# Edits to a minibinder against a Flavobacteriaceae ATPase

A lone cysteine sits on a helix of this target, a turn away from a tryptophan, with acidic residues and more aromatic rings nearby. The protein is an ATPase from Flavobacteriaceae, possibly just one domain of it, and its partner here is a 77-residue minibinder. All structures and binding effects below come from computer prediction, with no laboratory measurement behind them.

Target sequence: MESTDNSIVIQQIFDKPINIVWEAISNPKQMQQWFFEQIEDFKPEIGFKTSFVVTVEDRIYTHLWELTDVIPQKKIVYNWKYLEHQGNANVIFELFEVENKTKLVLTNLGLESFPNNIPEFTHQSCVDGWNYFIKNSLKNYLSQ

Starting binder sequence: MVRVRERPIEGGMYLYTLDLGPELPSGADVVEVVRDPQGRLTVAAARRAERPDVEIALSPAERELVIRLLREWRRSR

Structure prediction before any mutation:
């Protein structure tokens, strides 16, 4: 297979109904528990913009988010970029009902637009980050 | 004896892959730990190297041991 695909697709089934999973991914007080505790504000509305800073050691990541699509209980689409770096990506959360449970599909497109000399922006580093957030952090949060 | 690889990953986090050598009681000999921006360590996955596609659930005691090994490794480097 040719390895020219820079997209990421991650799926996870949660033992919760859609309305519960929707709140976890759209309510900032919940998102602070499993996603980024640095999130300052979030409203699931098309055109909503927010920013927050993650600092680790001597590295700073000022997240710049704009929501480009929102379908309540079904879909959130981010334009996702950083103040400190060129590039922008799309991050898509989609929810599907599966036998009284919820399947979340995370799609990340446009990763190739970020600098290629930063280790945490490699495809594998982004896969590992999303695997942690979705398959571990959110899963544990929703299993409480 | 324990080999540790550290790699920065997206989200302001680090991924640590620990090759333990001997198996834990659960049968795992490879464990992945994530360090978040606040420095908290969480076991994210565990497996046997021979069966990388099969995830093993660690007991609370096993998770605590792995975290302690990683903390000691980080102090010594």
């Amino acid at each position: 297979m040719e390895s020219t695909d820079n997209s990421i697709v991650i799926q996870q089934i949660f033992d919760k109904p859609i309305n519960i999973v929707w709140e976890a991914i759209s309510n900032p007080k919940q998102m602070q528990q499993w996603f980024f505790e640095q999130i300052e504000d979030f409203k699931p509305e098309i055109g909503f913009k927010t920013s927050f800073v993650v600092t680790v050691e001597d590295r700073i990541y000022t997240h710049l988010w704009e929501l480009t699509d929102v379908i309540p209980q079904k879909k959130i689409v981010y334009n996702w970029k950083y103040l400190e770096h060129q590039g922008n990506a799309n991050v898509i959360f989609e929810l599907f009902e599966v036998e009284n449970k919820t399947k979340l599909v995370l799609t990340n497109l446009g990763l190739e637009s970020f600098p290629n000399n930063i280790p945490e922006f490699t495809h594998q580093s982004c896969v590992d980050g999303w695997n942690y957030f979705i398959k571990n952090s959110l899963k544990n949060y929703l299993s409480q | 004896m324990v080999r540790v690889r550290e790699r920065p990953i997206e989200g302001g986090m680090y991924l640590y892959t620990l090759d333990l050598g001997p198996e834990l009681p659960s049968g795992a000999d490879v464990v992945e730990v994530v360090r978040d921006p606040q420095g908290r360590l969480t076991v994210a996955a565990a497996r046997r190297a021979e069966r990388p596609d099969v995830e093993i659930a660690l007991s609370p005691a096993e998770r605590e041991l792995v975290i302690r090994l990683l903390r000691e490794w980080r102090r010594s480097r």

Substitutions are always in the binder. Each trial is built on and compared with the reference, the best design up to that point.

## M13F/E23P

Can a ring stand in for Met13, which lies on the second strand against the target's Tyr132 and Phe133? M13F comes with E23P, at a loop position with no steady target contact. The design ranks lower. Phe13 adds the target's Phe36, but the binder's Glu10 loses its backbone hydrogen bond to Ser125 and its packing on Cys126. That loosening may outweigh the gain, and either substitution could cause it.

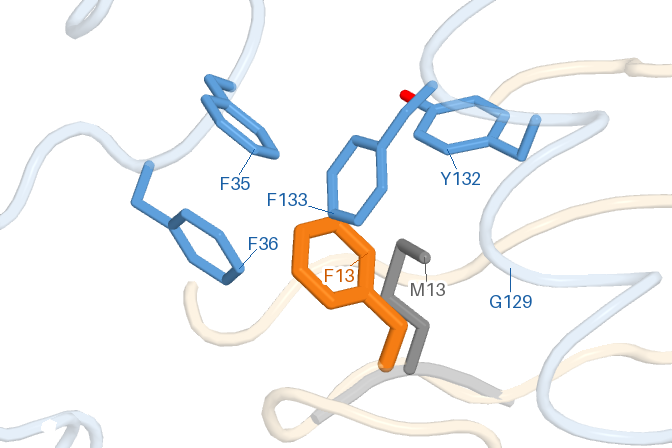
M13F, old side chain in gray and new in orange, with target residues including Phe36, Tyr132 and Phe133 in blue. These views use one predicted model apiece and draw its polar contacts as dashes; the text goes by what most predictions agree on, which may be fewer bonds.

## R7F/P37L

What happens when Arg7 and Pro37 become larger or greasier? Arg7 hydrogen-bonds to the target's Ser125 and forms a salt bridge with Asp128, while Pro37 rests on its Val54. The modelled interface deteriorates sharply, leaving no reliable pose. Phenylalanine cannot pair with an acid, and leucine may relax a loop that proline held in shape.

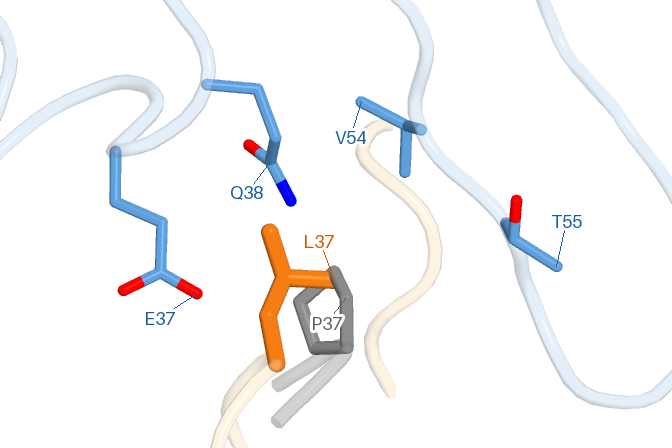
P37L near the target's Glu37, Gln38 and Val54.

## E10M/D36S/R40T

How does the binder fare with three charges removed? Glu10, on the first strand, hydrogen-bonds to the target's Tyr82 and Ser125 and touches Cys126. Asp36 has no steady contact, and Arg40 pairs with the target's Glu37.

The modelled interface improves, and this becomes the reference. Met10 packs against the target's Cys126, Gly129, Trp130 and Phe133, while Ser36 and Thr40 make no lasting contact. A flexible, nonpolar chain probably suits this aromatic patch better than a carboxylate, which is costly to bury, though the three substitutions are not tested separately.

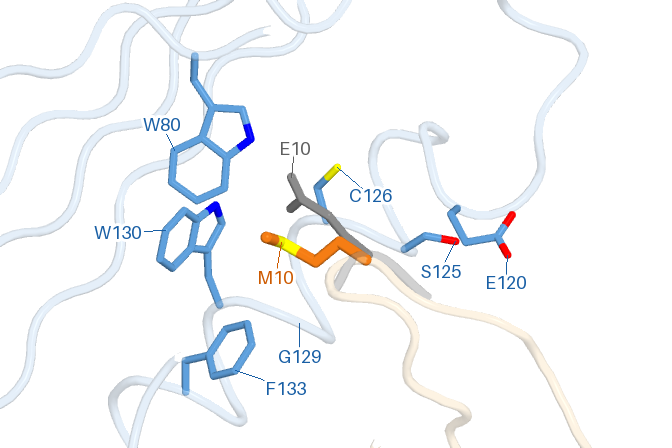
E10M beside the target's Cys126, Gly129, Trp130 and Phe133.

## M10F/M13F

Do phenylalanines suit the places where Met10 meets the target's Cys126, Gly129, Trp130 and Phe133, and Met13 meets Gly129, Tyr132 and Phe133? The pair ranks lower. Phe10 keeps methionine's partners and adds the target's Trp80 and a backbone hydrogen bond to Ser125, while Phe13 loses Gly129. The contacts offer no clear explanation, though neighboring rigid rings may be hard to accommodate.

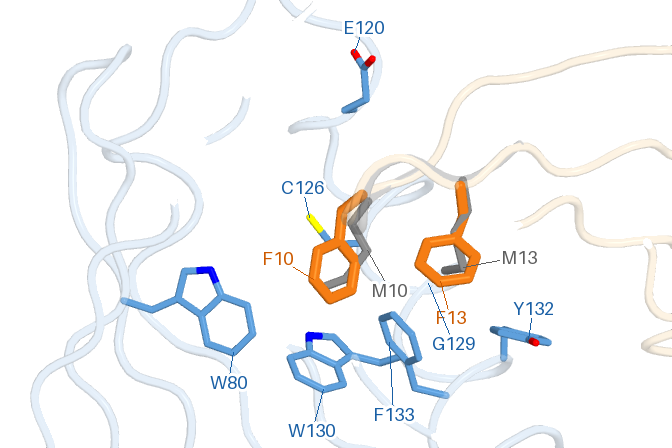
M10F and M13F with the target's Trp80, Trp130, Tyr132 and Phe133.

## I9G/L15R

Ile9 and Leu15 both lean on the target's Asp128, and Ile9 also touches Ser125. What do glycine and arginine make of these positions? The design ranks far lower and has no dependable pose. Arginine could in principle pair with the aspartate, but glycine removes packing and tends to destabilize a strand.

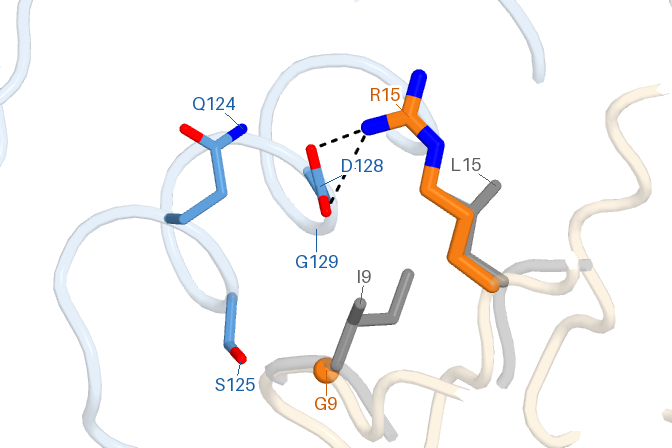
I9G and L15R near the target's Ser125 and Asp128.

## M10Y/V43N

What about polar groups in place of Met10, in its aromatic patch, and Val43, whose backbone hydrogen-bonds to the target's Asn136? The modelled interface deteriorates greatly. Tyr10 hydrogen-bonds to the target's Trp80 and Tyr82 but gives up Gly129 and Phe133, and Asn43 only grazes Asn136. The new bonds may not repay the lost packing and loop contact.

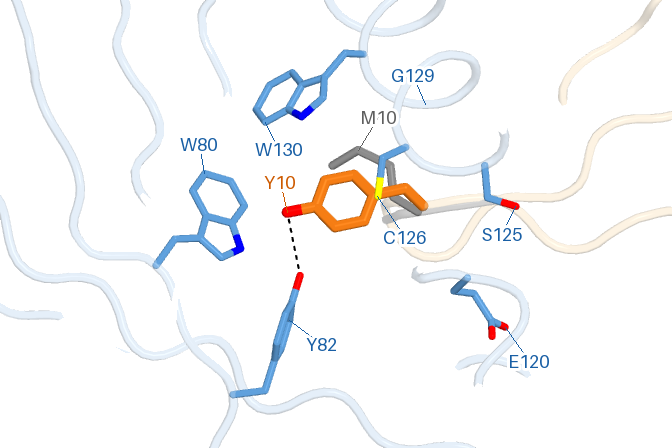
M10Y among the target's Trp80, Tyr82, Cys126 and Trp130.

## P8R/M13F

Pro8 touches the target's Glu120 and hydrogen-bonds through its backbone to Ser125. What does arginine do there, alongside phenylalanine at Met13, next to Gly129, Tyr132 and Phe133? The ranking is essentially unchanged, so the reference stays. Arg8 forms a salt bridge with Glu120 and packs on Pro119, and Phe13 reaches Phe36, all on the target. Arg8 also approaches the target's positive Arg59, which may offset these gains.

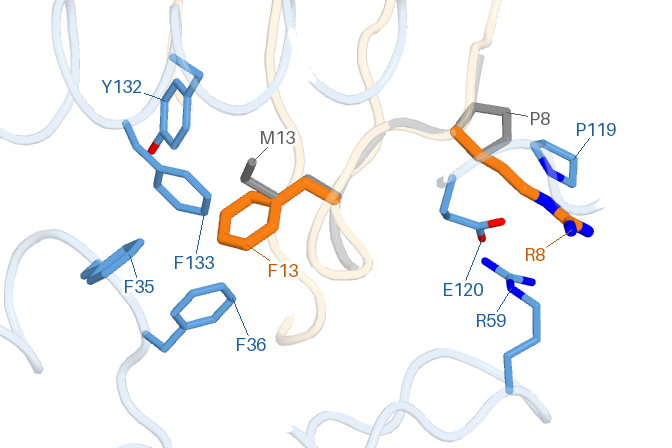
P8R and M13F with the target's Arg59, Glu120, Phe36 and Phe133.

## P8V/A44L

How do branched hydrophobic residues serve at Pro8, beside the target's Glu120 and Ser125, and at Ala44, which just brushes Asn136? This variant ranks lower. Leu44 finds the target's Tyr132, and Val8 still touches Glu120, but the backbone bond to Ser125 now comes from Met10 instead of position 8. The first strand may be sitting less comfortably.

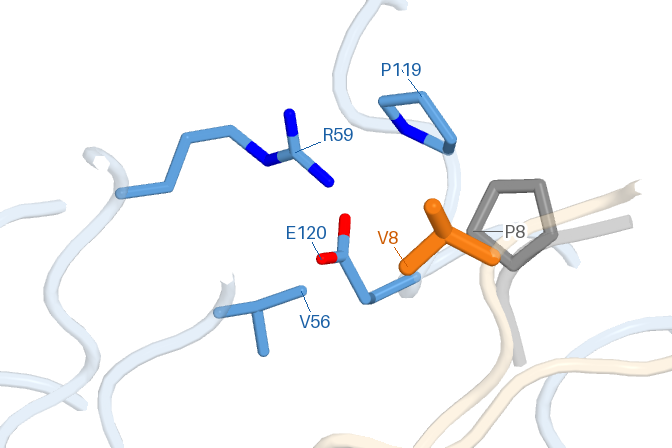
P8V near the target's Pro119 and Glu120.

## M13F/L70V

What if M13F, at the spot facing the target's Gly129, Tyr132 and Phe133, is paired with a change at Leu70, a helix residue with no steady target contact? The design ranks higher and becomes the reference.

Phe13 sits among the target's Phe36, Tyr132 and Phe133, a natural setting for a ring, while Val70 stays off the interface. The same ring contacts also appear in trials that rank lower or level, so they cannot be the whole story. Val70 might adjust the binder's own packing.

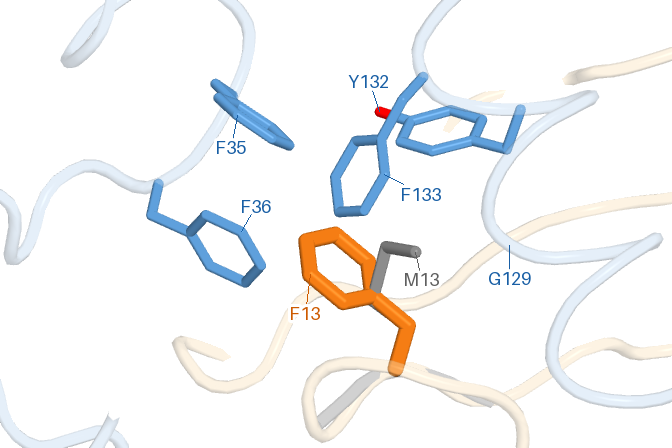
M13F beside the target's Phe36, Tyr132 and Phe133.

## P8H/F13D

Can histidine replace Pro8, against the target's Pro119, Glu120 and Ser125, while aspartate replaces Phe13 in the aromatic cluster? The ranking falls steeply, and the prediction cannot place the binder with confidence. A short, charged side chain among rings is the likelier cause, although histidine may contribute.

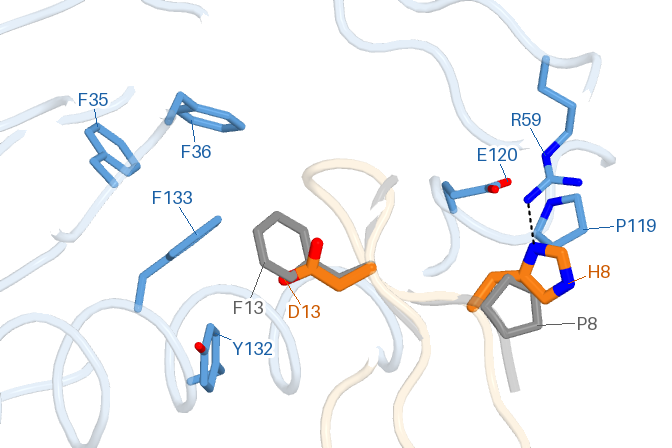
P8H and F13D with the target's Glu120, Phe36, Tyr132 and Phe133.

## F13Q/L15Q

Is neutral glutamine a match for Phe13, on the target's Phe36, Tyr132 and Phe133, and for Leu15, on Asp128? The modelled interface deteriorates. Gln13 keeps Tyr132 and Phe133 but loses Phe36, and Gln15 still touches Asp128. The glutamines appear to fill similar space while burying less nonpolar surface.

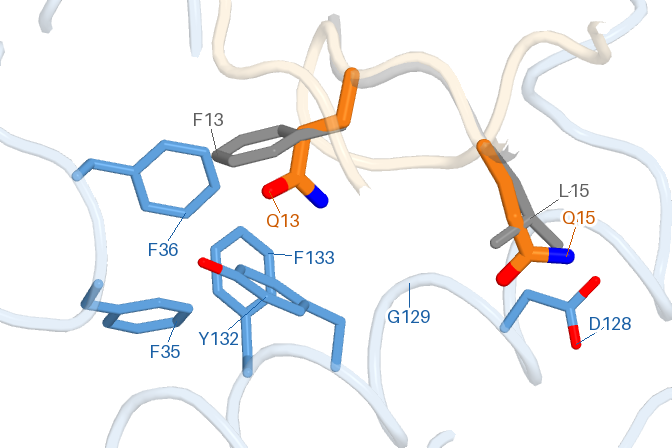
F13Q and L15Q near the target's Phe36, Asp128, Tyr132 and Phe133.

## P8R/A44P

Pro8 lies against the target's Pro119, Glu120 and Ser125, and in this reference the backbone of Ala44 hydrogen-bonds to Asn136. What follows when they become arginine and proline? The modelled interface improves, and both substitutions are carried forward.

Arg8 again pairs with Glu120 despite the nearby Arg59, and keeps its backbone bond to Ser125. Pro44 packs on Asn136, while the binder's Val43 loses its bond to that residue. The target's Glu57 swaps its salt bridge from the binder's Arg35 to Arg74. Since P8R earlier came with no net gain, a stiffer loop at Pro44 or the changed background may matter too.

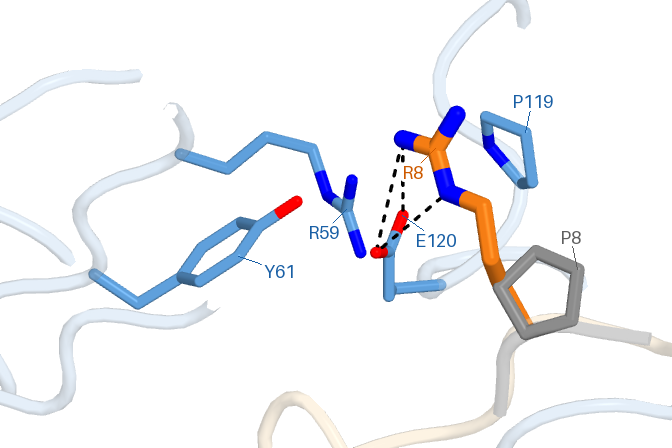
P8R beside the target's Arg59, Pro119 and Glu120.

## R7H/V43D

What do histidine and aspartate bring to Arg7, paired with the target's Asp128, and Val43, now only skimming Asn136? The design ranks much lower. Neither new residue holds a steady contact, and Pro44 comes off Asn136. Histidine is shorter than arginine and mostly neutral, which probably costs the salt bridge, while Asp43 may disturb the loop.

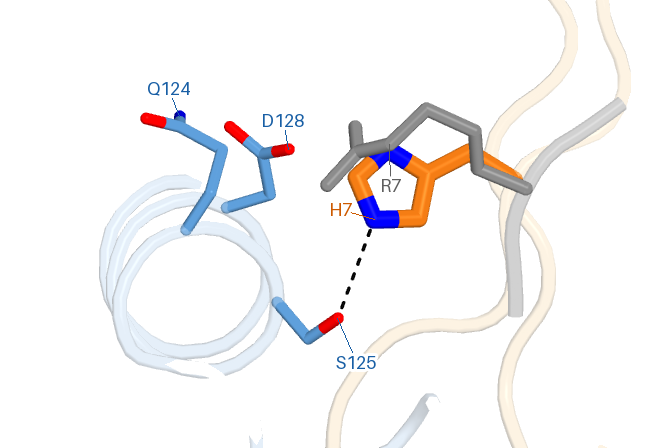
R7H near the target's Ser125 and Asp128.

## I9K/F13M/Y14V

Ile9 packs on the target's Ser125 and Asp128, Phe13 lies in the aromatic cluster, and Tyr14 rests on Val56 while hydrogen-bonding to Glu57 and Arg59. What comes of changing all three? The modelled interface deteriorates severely, with no trustworthy pose. Earlier references carry Met13, so suspicion falls on Lys9 and on Val14, which lacks tyrosine's reach and hydroxyl.

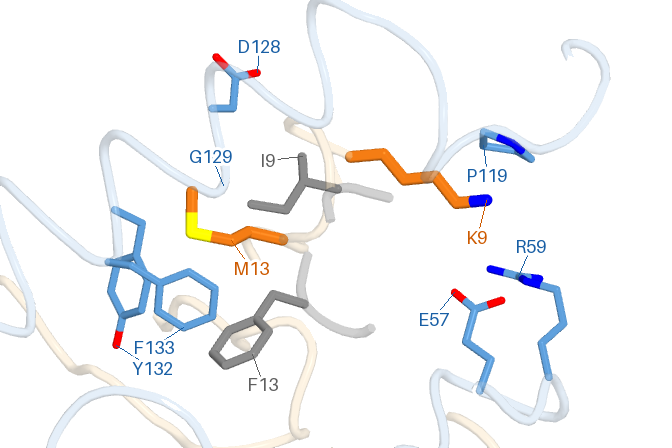
F13M and I9K with the target's Asp128, Tyr132 and Phe133.

## R7Q/R8Q/M10T

How does the first strand behave with neutral, polar side chains? Arg7 and Arg8 pair with the target's Asp128 and Glu120, and Met10 packs around Cys126 and Trp130. The variant ranks far lower, and its placement is uncertain. Glutamine cannot form salt bridges, and threonine is probably too short to cover methionine's patch.

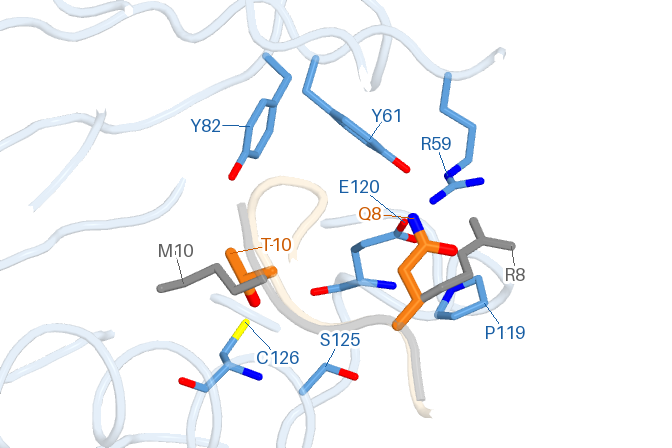
M10T and R8Q, laid onto the reference pose, with the target's Arg59, Glu120 and Cys126.

## Y14E/R74M

Tyr14 touches the target's Val56, Glu57 and Arg59, and the binder's Arg74 also pairs with Glu57. Can glutamate and methionine take their places? The ranking drops heavily, and no convincing pose emerges. Together the substitutions remove a positive partner from Glu57 and bring a negative charge near it, a plausible source of repulsion.

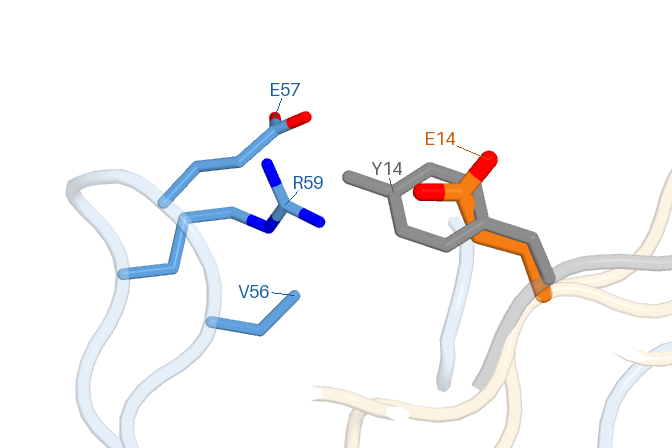
Y14E, laid onto the reference pose, with the target's Val56, Glu57 and Arg59.

## R8P/M10P

What do prolines do at Arg8, paired with the target's Glu120, and Met10, which packs on the helix and hydrogen-bonds backbone to backbone with Ser125? The modelled interface deteriorates markedly. Pro8 loses the salt bridge, and Pro10 shifts toward the target's Glu120 and Phe121, leaving Gly129, Trp130 and Phe133. Earlier references tolerate Pro8, so Pro10, with its short reach and no backbone NH, is the likelier cause.

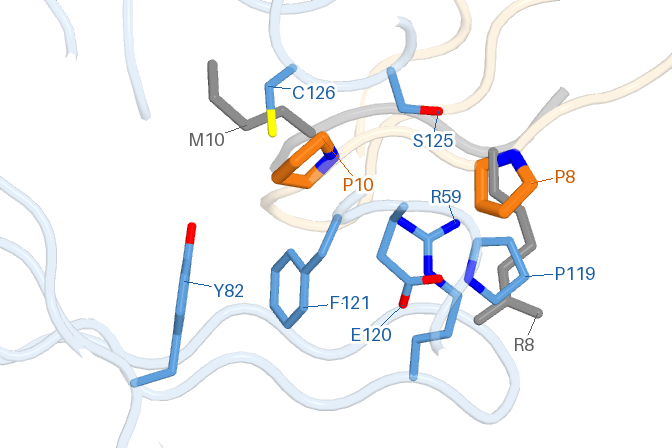
M10P and R8P near the target's Glu120, Phe121, Ser125 and Cys126.

## I9T/G11I

Ile9 rests on the target's Ser125 and Asp128, while Gly11, in the turn between strands, lightly touches its Phe36 and Val54. How do threonine and isoleucine fit? The design ranks much lower, without a credible pose. Tight turns often need backbone angles that glycine adopts easily and isoleucine resists, and Thr9 offers less nonpolar surface.

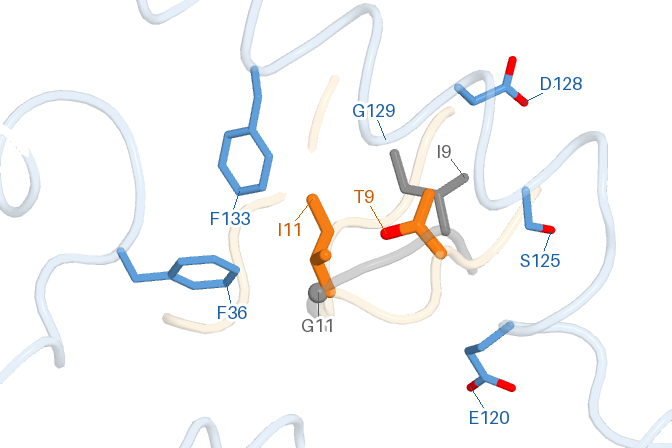
I9T and G11I with the target's Phe36, Ser125 and Asp128.

## R7L/G12S/L15F

What if Arg7, paired with the target's Asp128, Gly12, grazing Val56 and Glu120, and Leu15, also on Asp128, become leucine, serine and phenylalanine? The modelled interface deteriorates sharply, and the pose is again unresolved. Asp128 would face nonpolar side chains without its charged partner, and serine may strain the turn.

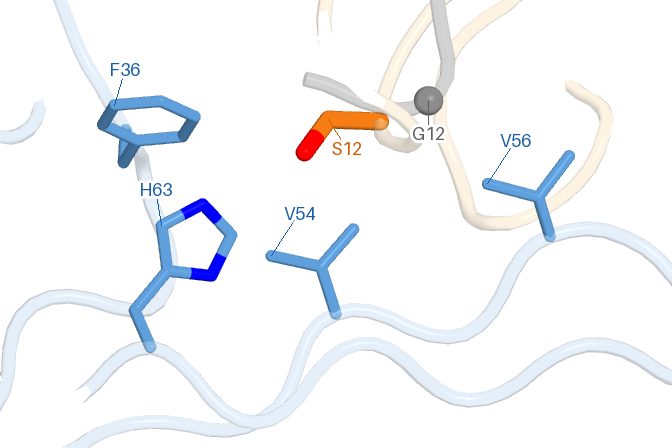
G12S near the target's Phe36, Val54 and Val56.

## What the predictions favor

The best design overall comes from the P8R/A44P trial and carries P8R/E10M/M13F/D36S/R40T/A44P/L70V. It ranks far higher than the start, with a confidently predicted interface.

Final binder sequence: MVRVRERRIMGGFYLYTLDLGPELPSGADVVEVVRSPQGTLTVPAARRAERPDVEIALSPAERELVIRLVREWRRSR

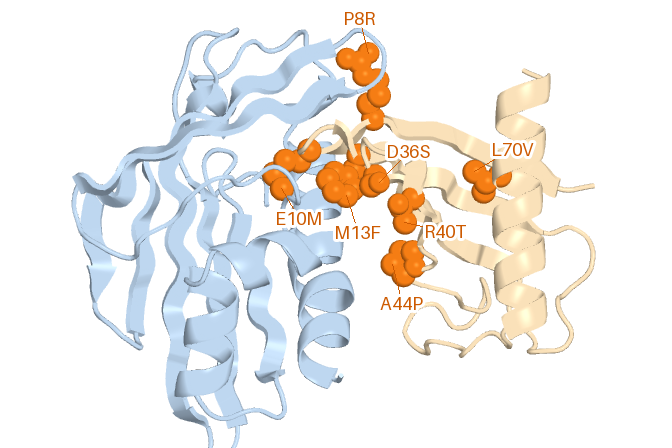
The final complex, with the target in pale blue, the binder in pale orange and the side chains that differ from the start as orange spheres.

Every trial combines substitutions, so preferences at single positions are inferences. The binder's first two strands carry most of the modelled interface. The predictions favor flexible, nonpolar methionine at position 10, against the target's Cys126, Gly129, Trp130 and Phe133. Position 13 suits a hydrophobic residue among the target's Phe36, Tyr132 and Phe133, with phenylalanine's advantage over methionine depending on context.

Around that core, they favor Arg7 for the target's Asp128, with Ile9 and Leu15 packed alongside, and Tyr14 for its Val56, Glu57 and Arg59. Position 8 takes arginine or proline, both of which keep a backbone bond to Ser125, and arginine adds a salt bridge to Glu120. At the edges, the binder's Arg74 pairs with the target's Glu57, and Pro44 rests on Asn136.

The predictions argue against replacing Arg7, Ile9 or Tyr14, adding side chains at Gly11 or Gly12, putting rings or short residues at position 10, and placing polar residues at positions 13 or 43.